# Shaping a minibinder against peptide deformylase

The target is peptide deformylase from Thermotogae, an enzyme that removes the formyl group from newly made proteins. The site is a pocket with a largely acidic rim, beside a helix bearing leucines and lysines.

Target sequence, possibly a single domain: MRIRLLGDPILRQKAKKIEIIDESLREIAKEMVGIMYSGDGVGLAAPQVGLSIRLIVVDIGDGWDAYINPEIIEKSDEIIVGEEGCLSIPEVFEEVPRPRWIKIKYQDFNGNYHEELKEDYAARVFAHEIDHLEGKLFIDYLSLAKRRLLMPKLNEIRRRSKVVSK

Starting binder, 79 residues: SIYPPPGSSGTREGREAEMRILRRYYAYAREQARALLRELRDSRLSGEEREEIYSLIEYYRRKMRRYRARLDELARLEQ

Predicted structure:
């Protein structure tokens, strides 16, 4: 299990719903958390480690937790612009518009459903990670001018992805 | 995955992680500003294109100033 870089097709796939929640899923989440911490991240989605399943892990300072089949069921009209970076797109950091708050629905490891309000920084983290499950990356929000400026850097990362995957 | 934004941590370990990320944010913004300065050397740019480039340079320079200020603040807390 390793970080997949921009250019890996898995990052553009819609991840599969998890139908069976068992001990192996818990072990996957723990391994993802280790990878997240070693990269100084506060969130990670399973596609980023080569698994096209709807699982994310998050630790915003209160300890990690896993969110199974998470989805945004409500979001604010109000938008906040803030900085984002991604372990799959190293050394690129740009401002991204996100809802000030979102309401998410997810399952825990017992299969029980939860609904939670996430605000401000937490809303940004969850929106970012849930986007990964839809094959959406934070660079998709950038202006044409910024995307043009970044193209050489992004192509370099894509080349690294191709080498690593072989 | 996502990195913590500036100002997001209160623990010593969290502050150290923030400083590592802020240094990378700063280096990125500096690289972008330098690349944009090089683009200004192209005599074929229109006046509108030049204005857009100047605006982006100032945008990245504002980010650099903000990241530096936060890094200085965090360095004081580690004393």
């Amino acid at each position: 299990m390793r970080i997949r870089l921009l250019g890996d097709p898995i990052l553009r796939q819609k991840a599969k719903k998890i139908e069976i929640i068992d001990e192996s899923l818990r072990e996957i989440a723990k391994e993802m958390v280790g990878i997240m911490y070693s990269g100084d991240g506060v969130g990670l989605a399973a596609p980023q480690v080569g698994l096209s399943i709807r699982l994310i892990v998050v630790d915003i300072g209160d300890g990690w937790d896993a969110y199974i089949n998470p989805e945004i069921i409500e979001k604010s009209d109000e938008i906040i612009v803030g900085e984002e970076g991604c372990l799959s797109i190293p050394e690129v950091f740009e401002e991204v518009p996100r809802p000030r708050w979102i309401k998410i629905k997810y399952q825990d490891f017992n299969g029980n459903y939860h609904e939670e309000l996430k605000e401000d920084y937490a809303a940004r983290v969850f929106a970012h990670e849930i986007d990964h499950l839809e094959g959406k990356l934070f660079i998709d929000y950038l202006s044409l001018a910024k995307r043009r400026l970044l193209m050489p850097k992004l192509n370099e990362i894509r080349r690294r992805s191709k080498v690593v995957s072989k | 995955s996502i990195y913590p934004p500036p100002g997001s941590s209160g623990t010593r370990e969290g502050r150290e992680a923030e400083m590592r990320i802020l240094r990378r944010y700063y280096a990125y913004a500096r690289e972008q500003a330098r690349a944009l300065l090089r683009e200004l050397r192209d005599s074929r740019l229109s006046g509108e294109e030049r204005e857009e480039i100047y605006s982006l340079i100032e945008y990245y320079r504002r980010k650099m100033r903000r990241y530096r200020a936060r890094l200085d603040e965090l360095a004081r807390l580690e004393q």

The binder reaches into the pocket with its N-terminal loop and lays two helices across the neighbouring surface. Nothing here is measured: all structures and effects on binding are a model's predictions. Each variant is made from the best design so far, called the template.

## Helix 1 at the acidic rim

Q: What happens when R24N shortens a side chain on the binder's first helix?

A: The variant ranks lower and is dropped. Binder R24 forms a salt bridge with target E91 and rests against F93. Asparagine keeps the F93 contact but loses the bridge, which probably costs more than is gained from a new hydrogen bond between the binder's Y3 backbone and target Y121.

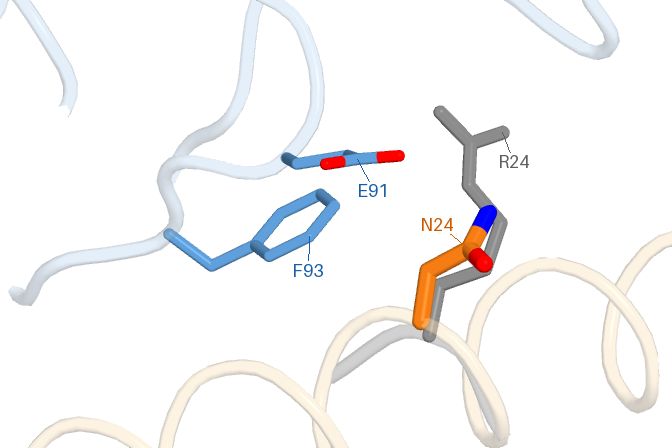
R24N beside target E91 and F93, with the old side chain gray, the new one orange and target residues blue. The close-ups each come from a single predicted structure, whose polar contacts are dashed; the text goes by what most predictions agree on, which may be fewer bonds.

Q: How does I21P, a turn earlier in that helix, fare?

A: It is predicted to bind worse, so isoleucine stays. Binder I21 lies against target D40, whereas the proline variant cannot be placed reliably. Proline lacks the backbone NH used in helical hydrogen bonding, so it may distort the helix.

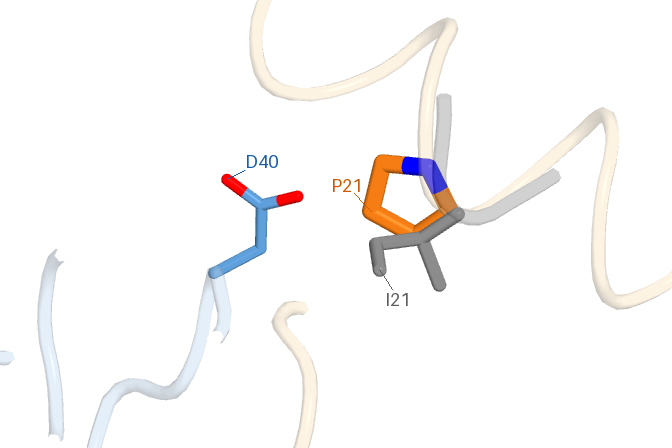
I21P beside target D40.

## The N-terminal loop and the pocket

Q: What does Y3Q do in the binder's N-terminal loop?

A: This substitution is predicted to improve binding and enters the template. The tyrosine touches target G85, C86, L87 and F93. Glutamine instead meets E84, Y121 and R124, and its backbone hydrogen-bonds to Y121. Binder I2 picks up G85 and C86, while on helix 1, R24 gains a bond to the target G39 backbone and I21 draws away from target D40. The benefit may come from the whole loop settling differently.

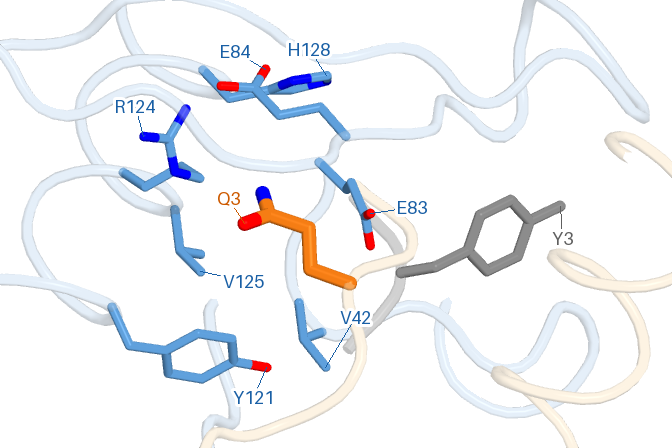
Y3Q among target residues including E84, Y121 and R124.

Q: And if I2F puts an aromatic ring next door?

A: The variant ranks lower, and I2 is retained. In the template, I2 shares a backbone hydrogen bond with target G85 and nestles against C86, L87 and F93. Phenylalanine binds in a different pose, pairing its backbone with target V42 and G43 and contacting pocket residues such as V125 and H128. Plentiful contacts need not help if, as seems likely here, they displace a better loop arrangement.

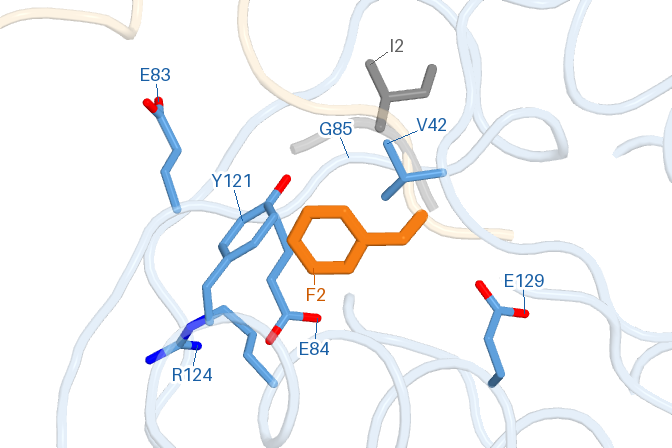
I2F with target residues including V42, E84, G85 and Y121.

## The helical face and the adjoining loop

Q: What follows from pairing E52H and Y60W on the binder's second helix?

A: Predicted binding is about the same, and the template stands. Neither residue at binder position 52 holds a lasting contact. Y60 hydrogen-bonds to target E94 and touches L149, while tryptophan meets S38 in a shifted pose. The bridge from binder R20 to target D40 disappears, but new contacts, such as binder Q3 against target V125, may compensate.

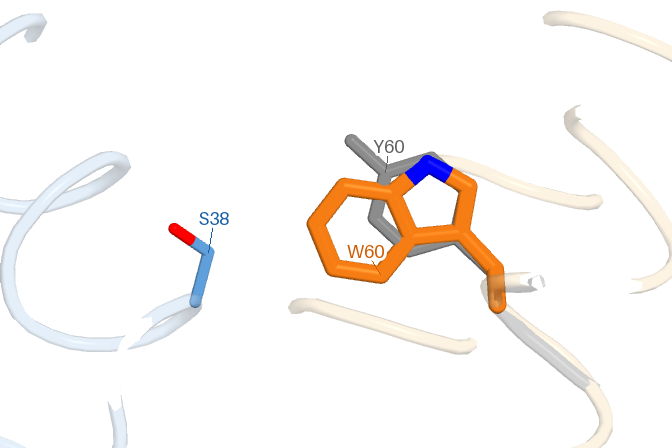
Y60W near target S38, with the old binder laid onto the new pose.

Q: How do P4D in the loop and Y67E on helix 2 perform together?

A: They rank far lower and are discarded. Binder P4 only grazes target Y121, while Y67 lies against E83 and hydrogen-bonds to it. The variant has no dependable pose. Adding negative charges near an acidic rim plausibly causes repulsion, though neither substitution can be blamed alone.

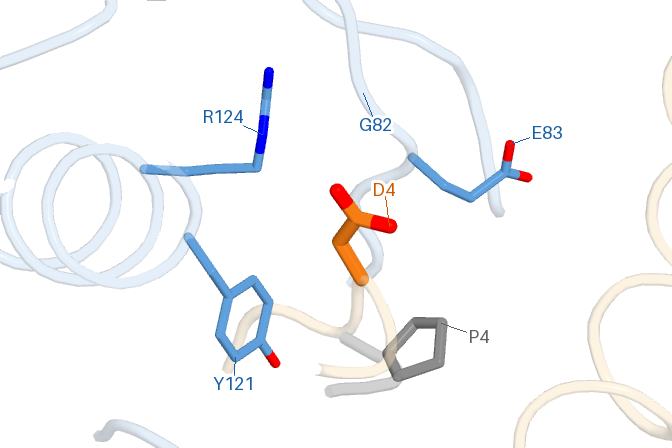
P4D near target G82, E83, Y121 and R124.

Q: What is the effect of Y28R, midway along helix 1?

A: It is predicted to impair binding severely and is not kept. Binder Y28 sits among target E91, V92, F93, E94 and L150, hydrogen-bonding to E94. With arginine, the binder's placement becomes uncertain. A positive charge might seem suited to those glutamates, but a flexible chain probably cannot replace the ring's broad packing surface.

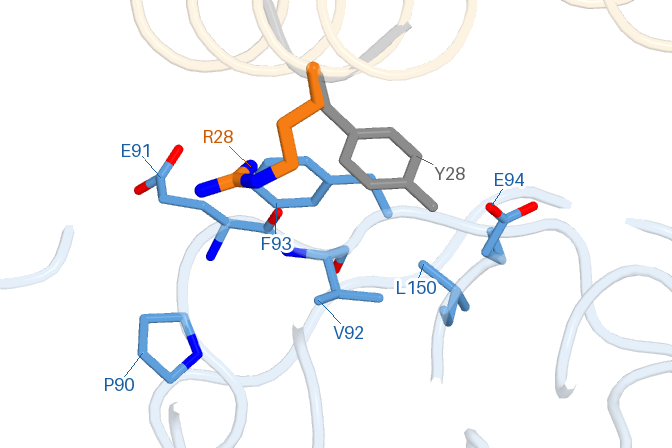
Y28R laid onto the earlier design's pose, near target E91, V92, F93, E94 and L150.

Q: Where does R20F, earlier on helix 1, rank?

A: Far lower than the template, which keeps its arginine. Binder R20 makes a salt bridge with target D40, and the variant yields no trustworthy complex. Phenylalanine would offer that carboxylate a nonpolar ring in place of an opposite charge, a likely mismatch.

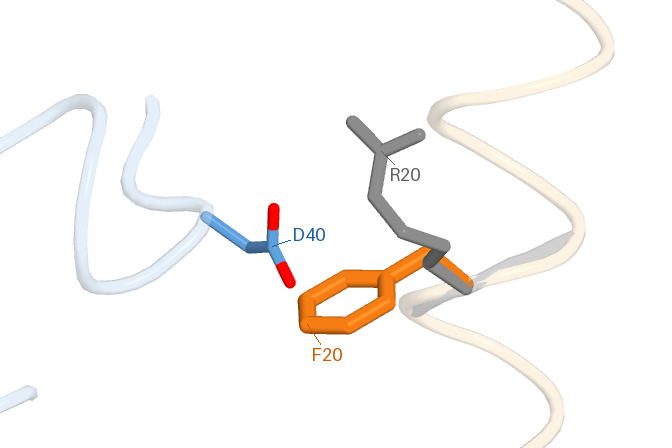
R20F laid onto the earlier design's pose, beside target D40.

Q: What if the loop takes both I2S and P6M?

A: The variant is predicted to bind far worse and is set aside. Binder I2 contacts target G85, C86, L87 and F93, and P6 leans on Y121. The new contacts cannot be read with confidence. Serine gives up hydrophobic surface and methionine removes proline's rigidity, so either could unsettle the loop.

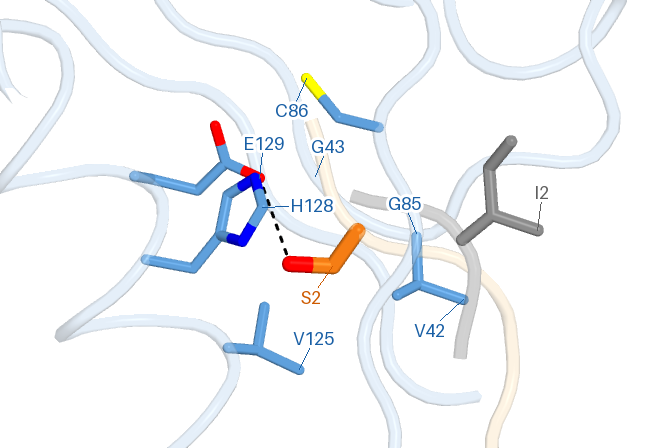
I2S with target residues including V42, G43, G85 and C86.

Q: How does I21L, an exchange of isomers on helix 1, turn out?

A: It ranks far lower, so I21 remains. The isoleucine only brushes target D40 in this template, yet the leucine variant has no reliable placement. The contacts do not explain this result.

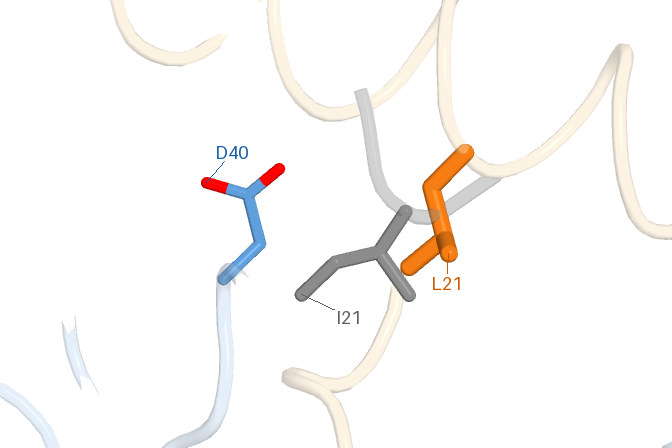
I21L beside target D40.

Q: What do R66H and Y67G do to helix 2?

A: Together they are predicted to impair binding greatly, and neither is adopted. Both original residues engage target E83, R66 through a salt bridge and Y67 through packing and a hydrogen bond. No convincing pose emerges for the variant. Losing the hold on E83 is a plausible cause, and glycine may also weaken the helix.

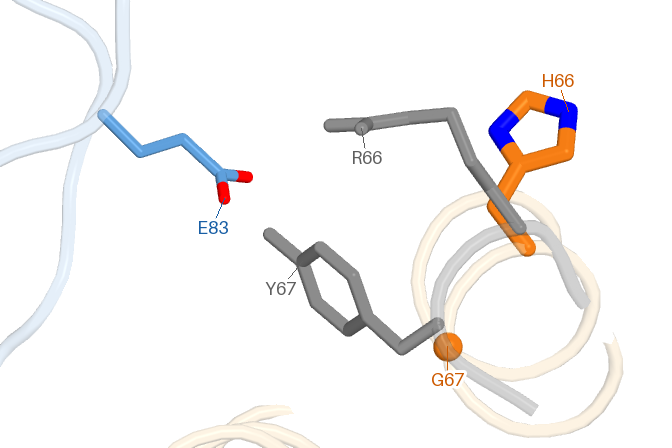
R66H and Y67G beside target E83.

Q: What comes of removing a hydroxyl from helix 1 with Y25F?

A: The design ranks far lower, leaving the template unchanged. Binder Y25 rests on target E83 and F93, and the phenylalanine variant cannot be positioned with confidence. The tyrosine shows no hydrogen bond to the target, so its contacts leave the large drop unexplained.

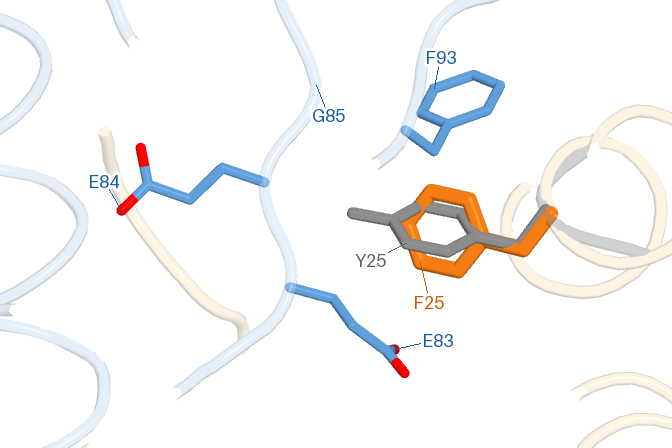
Y25F laid onto the earlier design's pose, near target E83, E84, G85 and F93.

Q: How does the binder respond to S1L at its tip together with Y25M on helix 1?

A: It is predicted to bind better, and both substitutions join the template. Like serine, L1 makes backbone hydrogen bonds to target V42, G43 and E129 and touches H128. It gives up serine's side-chain bond to E129 but adds packing against V42, E84 and V125. Binder M25 preserves the contacts with target E83 and F93, so a hydroxyl is not essential there. Fuller pocket packing or methionine's adaptable shape could help, but this pair does not separate them.

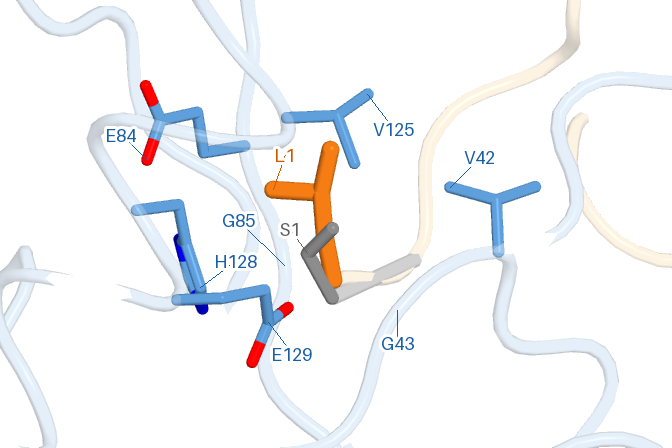
S1L among target residues including V42, E84, V125, H128 and E129.

## Around target E94 and L149

Q: What happens with Y60L on helix 2?

A: This variant ranks far lower and is dropped. Leucine loses the tyrosine's packing and hydrogen bond with target E94 and scarcely reaches L149. Binder Y59 gains a bond to E94 but loses one to E95, and the salt bridge from binder E31 to target K153 breaks. Since tryptophan is tolerated alongside E52H, aromatic bulk may matter more here than the hydroxyl.

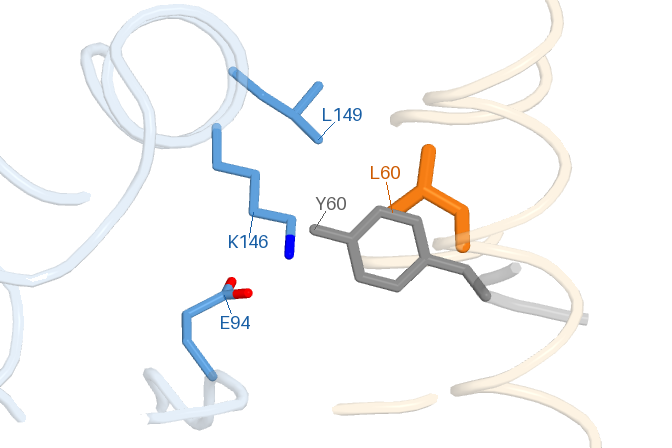
Y60L near target E94, K146 and L149.

Q: And with Y28H and Y60A, one on each helix?

A: Binding is predicted to be far worse, so both tyrosines stay. Binder H28 still touches target V92 and F93 and bonds to E94, adding bonds to the E91 and F93 backbones, but it no longer reaches L150 or K153. A60 makes no persistent contact, and the salt bridges of binder R24 and E31 vanish. The new hydrogen bonds apparently cannot repay these losses, although each substitution's share is unknown.

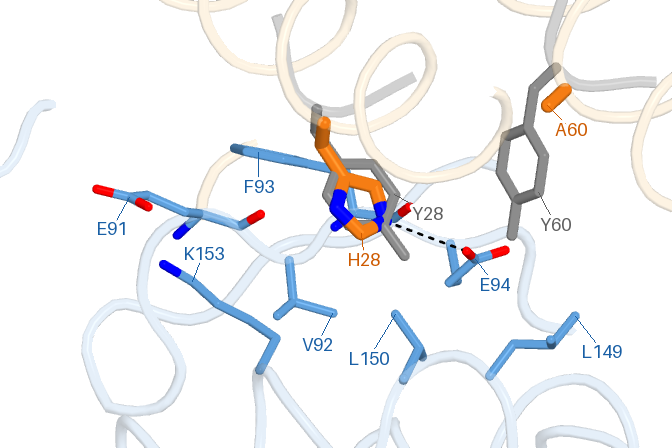
Y28H and Y60A with target residues including F93, E94, L149 and K153.

Q: What does L36G, farther along helix 1, do?

A: It ranks higher and becomes the template. Leucine presses against target L149, which glycine hardly touches. Binder Y60 also loses L149, while L56 gains target A145. Removing bulk may let the helices seat differently against the target's helix, though the contacts alone do not establish why this helps.

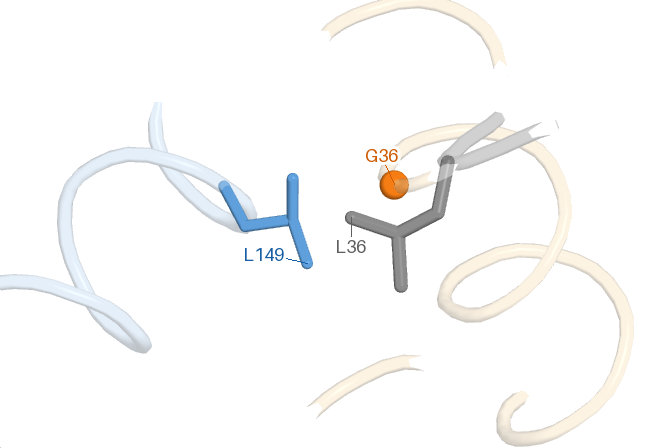
L36G beside target L149.

## The binder's tip in the pocket

Q: What happens when L1S restores the starting residue at the tip?

A: The rank is essentially unchanged, and L1 is kept. Serine retains the backbone bonds to target V42, G43 and E129, trading contact with V42, E84 and V125 for a side-chain bond to E129. Binder Q3 loses a bond to the target E83 backbone. The tie suggests that the backbone does most of the work at position 1. It also hints that Y25M drives the earlier paired gain, though the template has since changed.

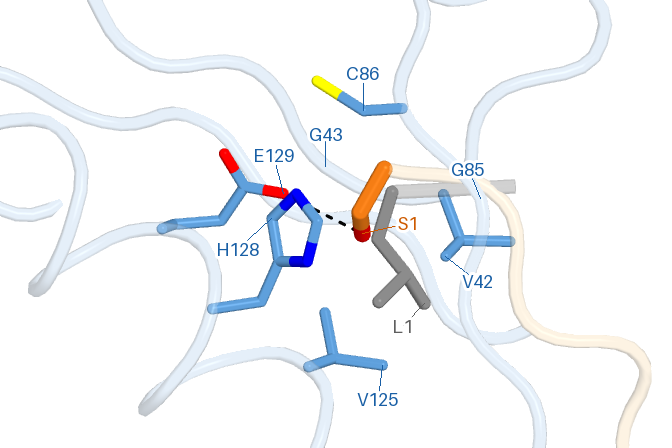
L1S among target residues including V42, G43, H128 and E129.

## What this target wants

The best design carries S1L, Y3Q, Y25M and L36G. It ranks far higher than the start, and its interface is predicted with confidence.

Final sequence: LIQPPPGSSGTREGREAEMRILRRMYAYAREQARAGLRELRDSRLSGEEREEIYSLIEYYRRKMRRYRARLDELARLEQ

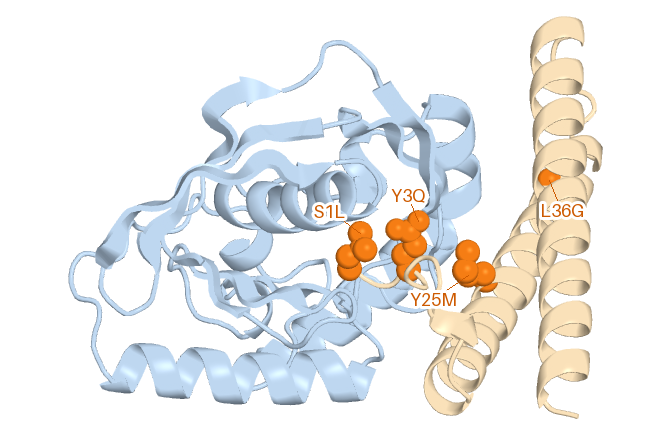
The whole final complex, with the target pale blue, the binder pale orange and side chains that differ from the start as orange spheres.

In the pocket, the predictions favor a binder tip whose backbone pairs with target V42 and G43, with either leucine or serine at position 1. Behind it, they favor I2 against target L87 and F93, and Q3 followed by prolines near target Y121.

Along the rim, the preferred design answers acids with arginines and tyrosines: binder R20 meets target D40, R24 meets E91, and R66 and Y67 meet E83. Large aromatic side chains are favored at binder positions 28 and 60, around target E94. Methionine suits position 25, and glycine is preferred to leucine at 36.

The predictions argue against removing those arginines, shrinking the rings at 28 and 60, adding acids near the rim or putting phenylalanine at position 2. They also disfavor proline or leucine at 21 and phenylalanine at 25, so even a conservative substitution needs checking.